The target is alkyl hydroperoxide reductase C from Helicobacter pylori.

Target sequence: MLVTKLAPDFKAPAVLGNNEVDEHFELSKNLGKNGVILFFWPKDFTFVCPTEIIAFDKRVKDFHEKGFNVIGVSIDSEQVHFAWKNTPVEKGGIGQVSFPMVADITKSISRDYDVLFEEAIALRGAFLIDKNMKVRHAVINDLPLGRNADEMLRMVDALLHFEEHGEVCPAGWRKGDKGMKATHQGVAEYLKENSIKL

Starting minibinder sequence: GAQGERLYAEFFLNYGKALLYGERGDKRKVRESLQKAFYTYFKMRKNARDEEDEMYVYMAKKLVFVLFLKFGDLALRLFFEGREEVENE

Here is the predicted structure of the unmutated complex.
Amino acid sequence: MLVTKLAPDFKAPAVLGNNEVDEHFELSKNLGKNGVILFFWPKDFTFVCPTEIIAFDKRVKDFHEKGFNVIGVSIDSEQVHFAWKNTPVEKGGIGQVSFPMVADITKSISRDYDVLFEEAIALRGAFLIDKNMKVRHAVINDLPLGRNADEMLRMVDALLHFEEHGEVCPAGWRKGDKGMKATHQGVAEYLKENSIKL
Amino acid sequence: GAQGERLYAEFFLNYGKALLYGERGDKRKVRESLQKAFYTYFKMRKNARDEEDEMYVYMAKKLVFVLFLKFGDLALRLFFEGREEVENE
């Protein structure tokens, strides 16, 4: 389990948003101001993976505005990543996505993040990594279960609120909600005012 | 099956190489990649045994048309050369 620990760093080939290949893409050198969303999918040119990849790509600007880069990983080569983003959706591609696609050819990245399934493909993992390379949140879904990119945005908002205000984010917290002081009195006051809507 | 999955993976690799080398303007590597992709495609068709294999052939066929659109007459010539090569084995 990686939450609260340092994210495993890596260096691997990646296809960048501008379609160039970086042969030595390094996670720790590609964080945003506040961190990075690192997400995995099982295999290029499959059915469930495109829906999540497009959903994350549609939200890249939102993540960037919050200081977070988005980086994707699968066990496929950089040539296959290039092909997939340069193939139209109606032909089984994903179109021109703007985030880097990392080639985990040796499967060592998927293994280090504990998402490698049967030594073959990655499970559907997504990791919120802060500016200090600390994993603050993770979701790992079984192969048939697509992830919700909006939940990752909610968790980014929650982390930034905690970092700015020193208040914890209670169950179901969304940007704009009040936080809670992590004391007996703070919990009691929060529950008194908010317990009905939990 | 396992053989079908290996052939499909090989097809995708060479399809991706053709697109990447095409963007780089490397005509020799484009030609080599197209030759390998089409040869592999026809091997997939020849060796297809079940519905999973036929699904892979169908998916690869769609990408063969992408190669025709991108590389024109070169792709068409190499496609028919690949068909002949596999038929003569």

All structures and binding outcomes here are computed predictions, not measurements.

In the L13E/L20F variant, the binder's predicted hold on the target is far stronger. On binder helix 1, L13 lies against target Q79, whereas E13 hydrogen-bonds to target S77. F20 keeps the leucine's contacts with target V21 and F82 and adds Q79, while binder Y15 gains target F45. Either mutation could account for the gain. Both carry forward into the parent, the best design so far, on which the next is built.

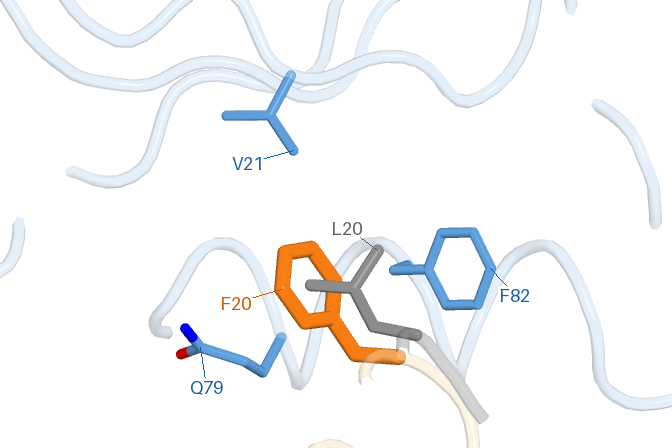
L20F beside target V21, Q79 and F82, with the old side chain gray, the new one orange and target residues blue. Only one of the repeated predictions is pictured each time, with dashes for its possible hydrogen bonds; the description keeps to bonds found in a majority of the models.

With L63M/V66A applied, predicted binding is greatly reduced, and the parent stays. On binder helix 3, M63 still meets target F45, but A66 appears too short to reach target K91 as valine does. Binder K62 also leaves that lysine, and binder M59 leaves target F47. A new contact between binder E13 and target V80 does not compensate.

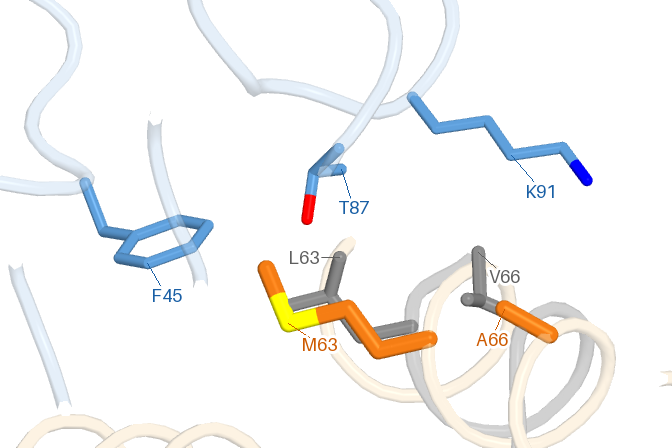
L63M/V66A with target F45, T87 and K91.

As for G16L/K17T/R24L/K62Y, the binder is predicted to bind far worse than the parent and has no reliable placement. In the parent, G16 sits close to target Q79 and A83, so leucine may not fit there. Replacing binder K17 and K62, which rest on target Q79 and K91 respectively, could also matter.

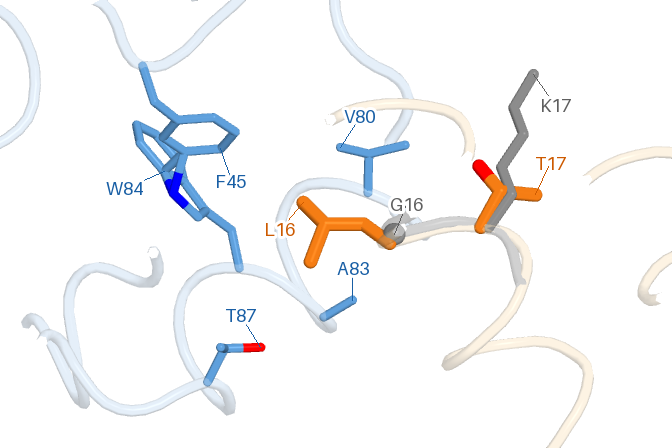
G16L/K17T near target F45, V80, A83, W84 and T87, with the parent laid onto the new pose.

In the Y15D/E23F/K62Y/V66D variant, the modelled hold is far weaker, and the binder's position is uncertain. The parent's Y15 contacts target F45 and A83 and hydrogen-bonds to T87, while its V66 leans on target K91. Aspartate at these sites plausibly puts charge where nonpolar surface is needed, though the other mutations may share the cost.

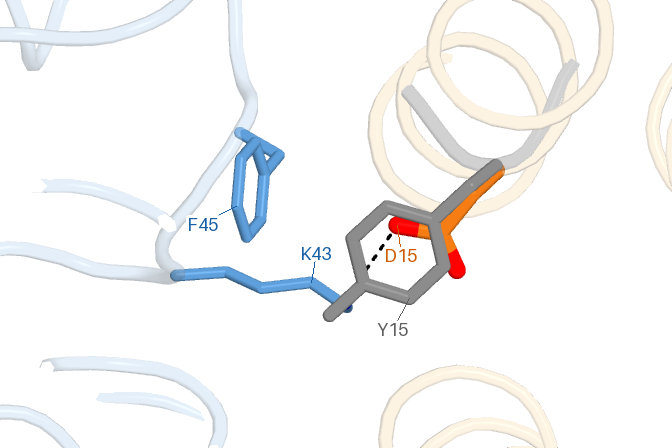
Y15D near target K43 and F45, with the parent laid onto the new pose.

With Y8I/A9W/E13T/M59W applied, predicted binding is probably reduced, so the parent is kept. W9 spreads over target K43 through T46, and W59 covers target F45 through F47 and G92, with a hydrogen bond to the K91 backbone. However, T13 lacks the bond to target S77, and binder K62 and L63 lose target K91 and F45. The added bulk may displace useful packing.

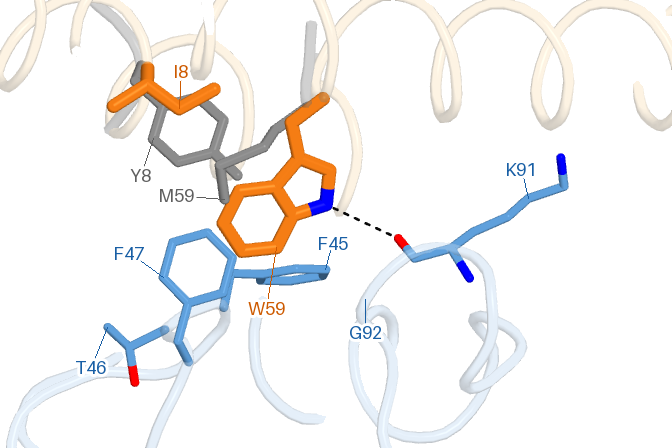
Y8I/M59W with target F45, T46, F47, K91 and G92.

As for A2R/F12V/F65E, the binder ends up binding far better in the prediction, and this design becomes the parent. The smaller V12 retains target F45 and adds V80, suggesting a better fit between them. F65 only grazes target K91, whereas E65 forms a salt bridge with it. R2 makes no lasting contact, so the other two mutations are likelier contributors, although neither is tested alone.

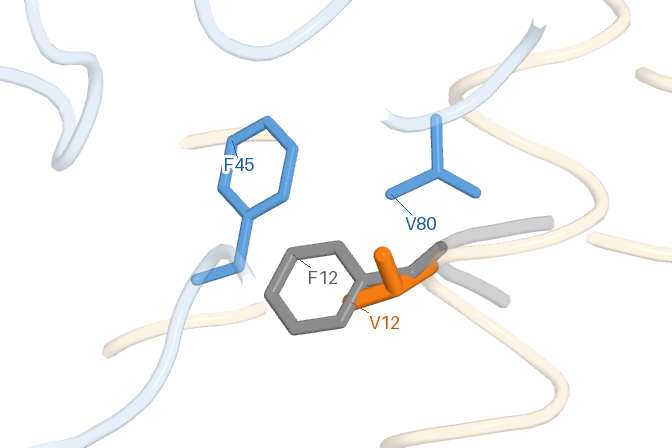
F12V with target F45 and V80.

In the R2A/E13L/F20L/E23Y variant, the computed hold is essentially unchanged, and the parent stays. L13 gives up the hydrogen bond to target S77. Y23 keeps the glutamate's contact with target F82 and adds packing on N19 and a hydrogen bond to E20. L20 reaches the same target residues as F20. The loss and the gain may cancel.

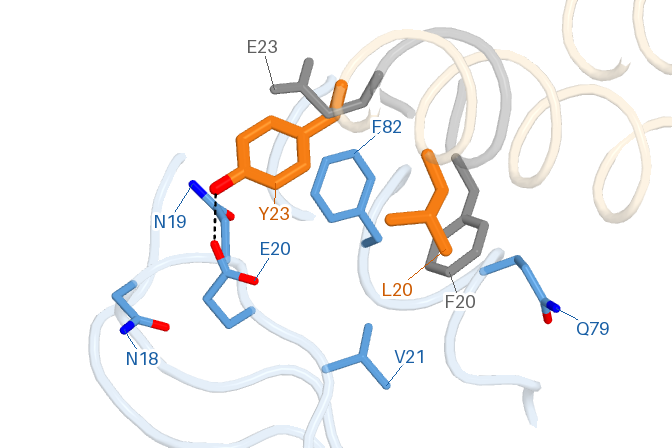
F20L/E23Y with target N19, E20, V21, Q79 and F82.

With V12Y/F20K/R24F/L63E applied, binding is expected to be sharply reduced, and no trustworthy pose emerges. The parent's F20 sits on target V21, Q79 and F82, and its L63 on target F45. Charged side chains likely suit these largely nonpolar surfaces poorly, and tyrosine may crowd the space that binder V12 occupies.

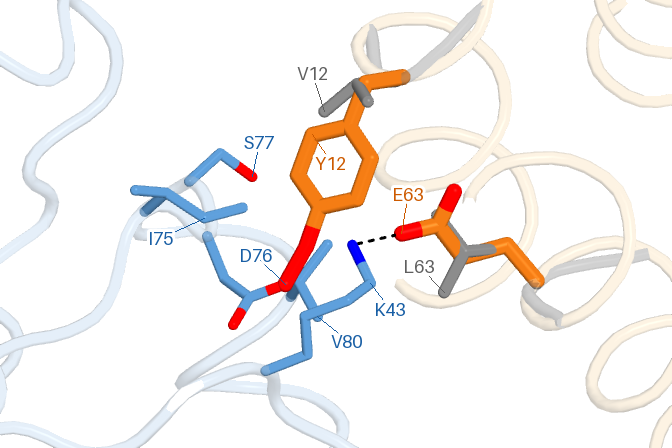
V12Y/L63E near target K43, I75, D76, S77 and V80, with the parent laid onto the new pose.

As for V12Y/E13H/L19S/M55W, the binder is predicted to bind worse than the parent. Y12 keeps target F45 and V80 and hydrogen-bonds to D76 and the D44 backbone. Binder E5 pairs with target K43, and W55 stays on target F47. Against that, H13 loses the bond to target S77, and S19 keeps target A83 but loses F82. These losses may outweigh the new polar contacts.

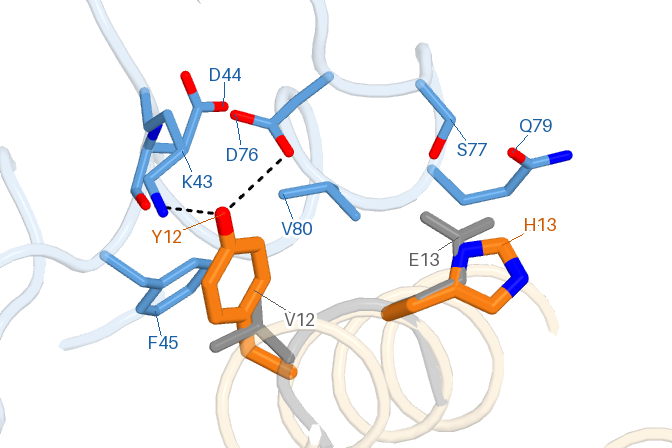
V12Y/E13H with target D44, F45, D76, S77 and V80.

In the V12L/E52V variant, the predicted hold is weaker. L12 touches target F45 but no longer V80, which suggests that valine's compact, branched shape fits better. Binder position 52 has no stable target contact with either side chain, but an indirect effect on helix 3 cannot be excluded. Neither mutation is kept.

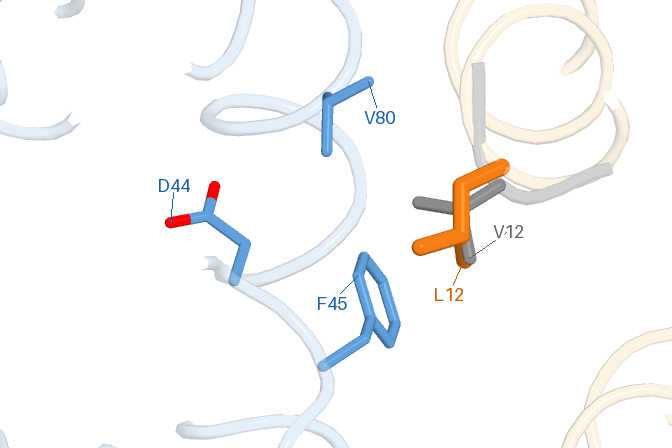
V12L with target D44, F45 and V80.

With Q3E/R31E/M59W/G82A applied, modelled binding is roughly maintained, and the parent stays. Of the mutated positions, only 59 engages the target: methionine lies on target T46 and F47, and tryptophan on F47, K91 and G92. Binder E13 also loses its bond to target S77, so that bond appears either dispensable here or offset by the tryptophan.

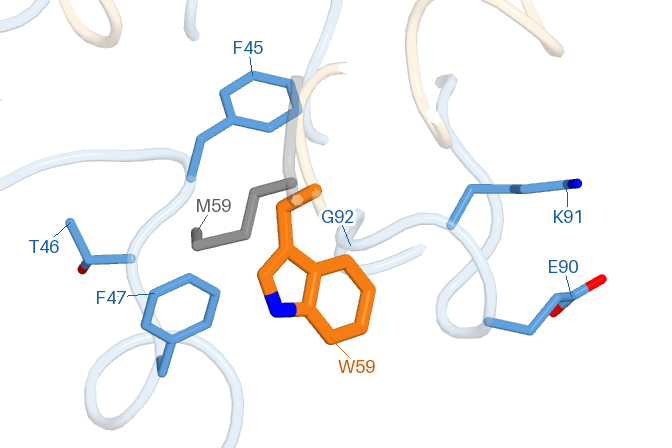
M59W with target T46, F47, K91 and G92.

As for E13L/F20L/M59W/E87R, the binder is expected to bind slightly worse than the parent. L13 exchanges the hydrogen bond to target S77 for packing against V80, and W59 again shifts from target T46 toward K91 and G92. L20 preserves the phenylalanine's partners, and R87 has no steady partner on the target. The missing hydrogen bond may contribute, but the contacts identify no clear cause.

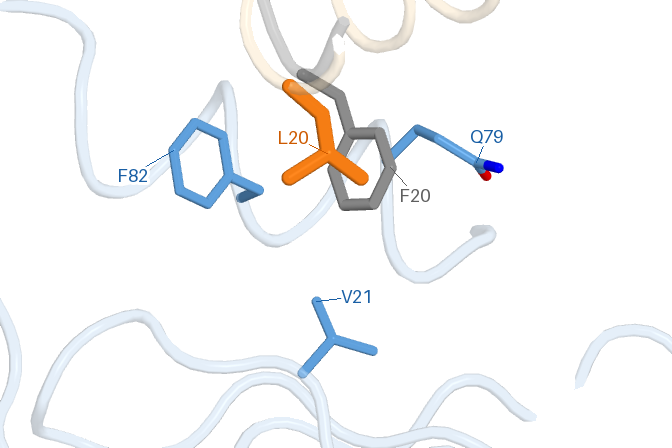
F20L with target V21, Q79 and F82.

In the Y15L/G16K/M59W/L63M variant, the computed hold is far weaker, and the binder docks differently. L15 loses the tyrosine's contacts with target F45, A83 and T87 and merely brushes V80. K16 forms a salt bridge with target D76, and W59 and M63 both meet target F45, without rescuing the design. Losing the ring while enlarging the neighbouring glycine may unseat helix 1.

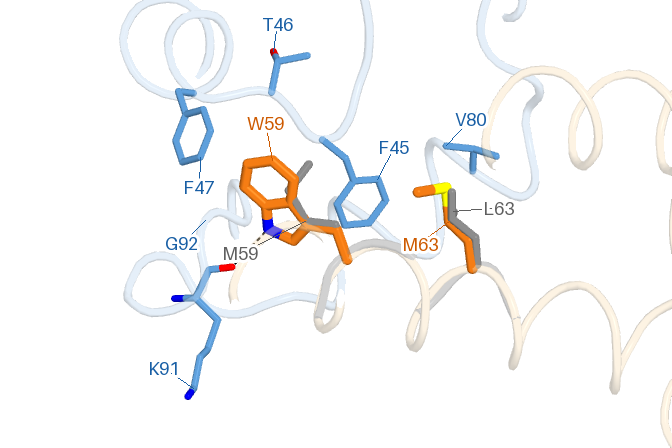
M59W/L63M near target F45, F47, V80 and K91, with the parent laid onto the new pose.

With Y15L/F20L applied, predicted binding is greatly reduced. L15 retains target F45 but loses A83 and the hydrogen bond to T87. Binder K62 comes off target K91, while binder R24 gains a salt bridge with target E23. Because L20 keeps the phenylalanine's partners and appears in designs that rank near the parent, Y15L is the likelier cause.

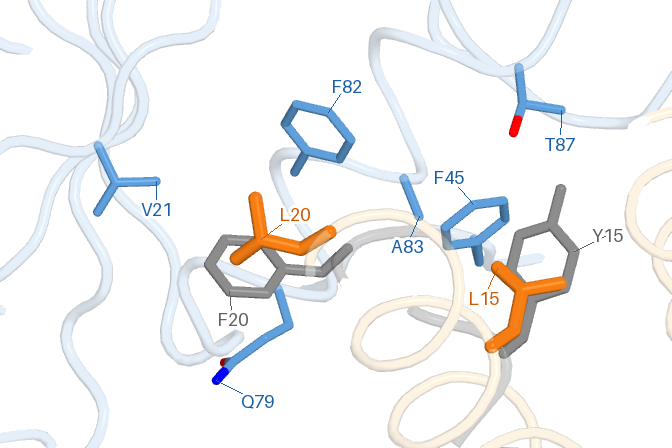
Y15L/F20L with target V21, F45, Q79, F82, A83 and T87.

As for L19D/F20Y/M55V/K62W, the binder is predicted to bind far worse and cannot be placed with confidence. The parent's L19 covers target F82 and A83, where burying an aspartate should be costly. Shortening binder M55 could also weaken packing on target F47, but the individual effects cannot be separated.

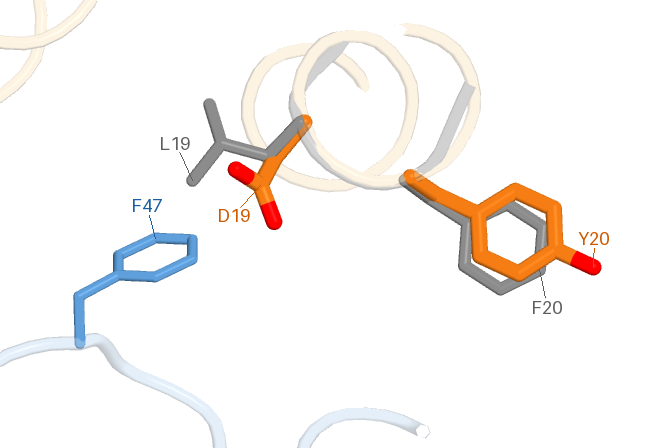
L19D/F20Y and target F47, with the parent laid onto the new pose.

In the M59F/K62D variant, the modelled hold is about the same, and the parent stays. D62 replaces a positive charge beside target K91 with a salt bridge, while F59 keeps target F47 but loses T46. The effects may offset each other, or another acid may add little when the parent's E65 already pairs with that lysine.

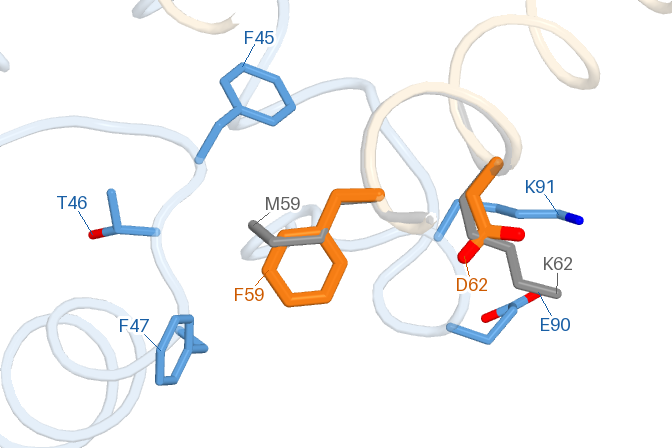
M59F/K62D with target F45, T46, F47, E90 and K91.

With R2A/A9D/F20L/E23Y applied, predicted binding is slightly enhanced, and this design becomes the parent. A9 scarcely reaches target K43, whereas D9 forms a salt bridge with it, as does binder E5. Y23 again adds target N19 and E20, and L20 keeps the same partners. Unlike the neutral R2A/E13L/F20L/E23Y design, this one has acids at binder positions 9 and 13, so either or both may supply the edge.

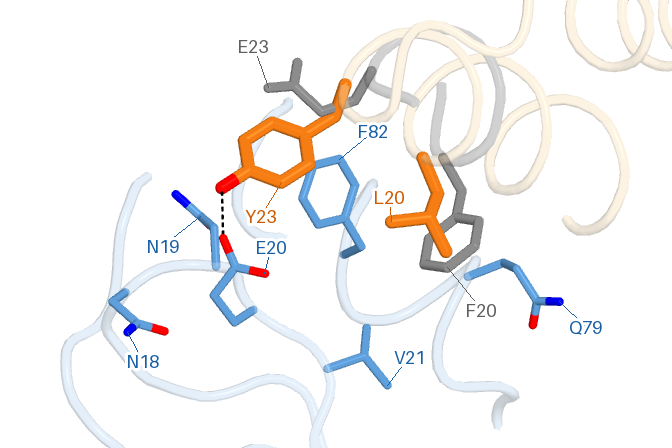
F20L/E23Y beside target N18, N19, E20, V21, Q79 and F82.

As for V12L/Y15F/Y23I, the binder ends up binding far worse in the prediction. L12 loses target V80. F15 keeps the ring contacts but lacks the hydroxyl that bonds to target T87, and I23 keeps target F82 but loses N19 and E20. Binder Y8, L20 and M55 also part from target F45, V21 and F47 respectively, suggesting that the mutations together loosen the wider interface.

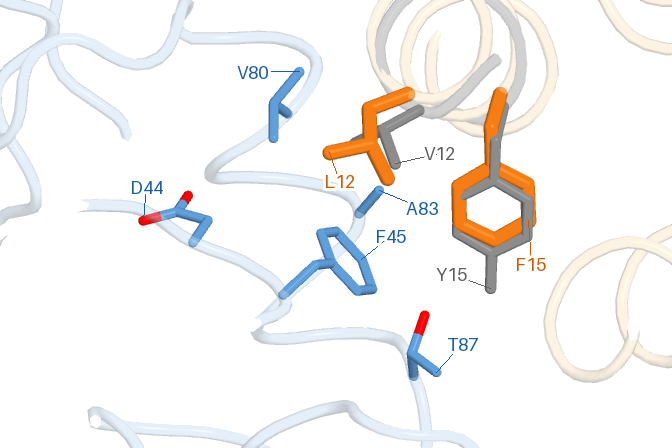
V12L/Y15F with target D44, F45, V80, A83 and T87.

The best design overall is the parent produced by R2A/A9D/F20L/E23Y. Positions 2 and 20 are back to their starting residues, so it differs from the start by A9D/F12V/L13E/E23Y/F65E. It is predicted to bind far better than the start, with a confidently modelled interface.

Final sequence: GAQGERLYDEFVENYGKALLYGYRGDKRKVRESLQKAFYTYFKMRKNARDEEDEMYVYMAKKLVEVLFLKFGDLALRLFFEGREEVENE

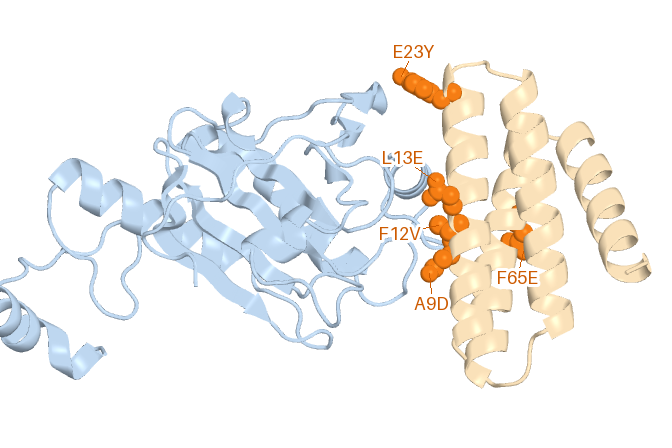
The whole final complex, with the target pale blue, the binder pale orange and side chains that differ from the start as orange spheres.

The predictions favor a binder whose helix 1 covers target F45 and the Q79 to A83 stretch with closely fitting side chains. That means a compact valine at 12, a tyrosine at 15 that both packs and hydrogen-bonds to target T87, leucine at 19, and leucine or phenylalanine at 20. Tyrosine at 23 extends the contact to target N19 and E20. On helix 3, the favored designs keep nonpolar M55, M59 and L63 against the target's F45 to F47 loop, and V66 against target K91.

Around this core, the predictions favor acids at binder positions 5 and 9 for target K43, at 13 for target S77, and at 65 for target K91. Aromatic residues at binder position 59 and an acid at 62 show no clear benefit.

The predictions disfavor designs that replace binder Y15, enlarge V12 or G16, shorten V66, or put charge at 19, 20, 63 or 66. Every design changes several residues at once, so these preferences are inferred from combinations.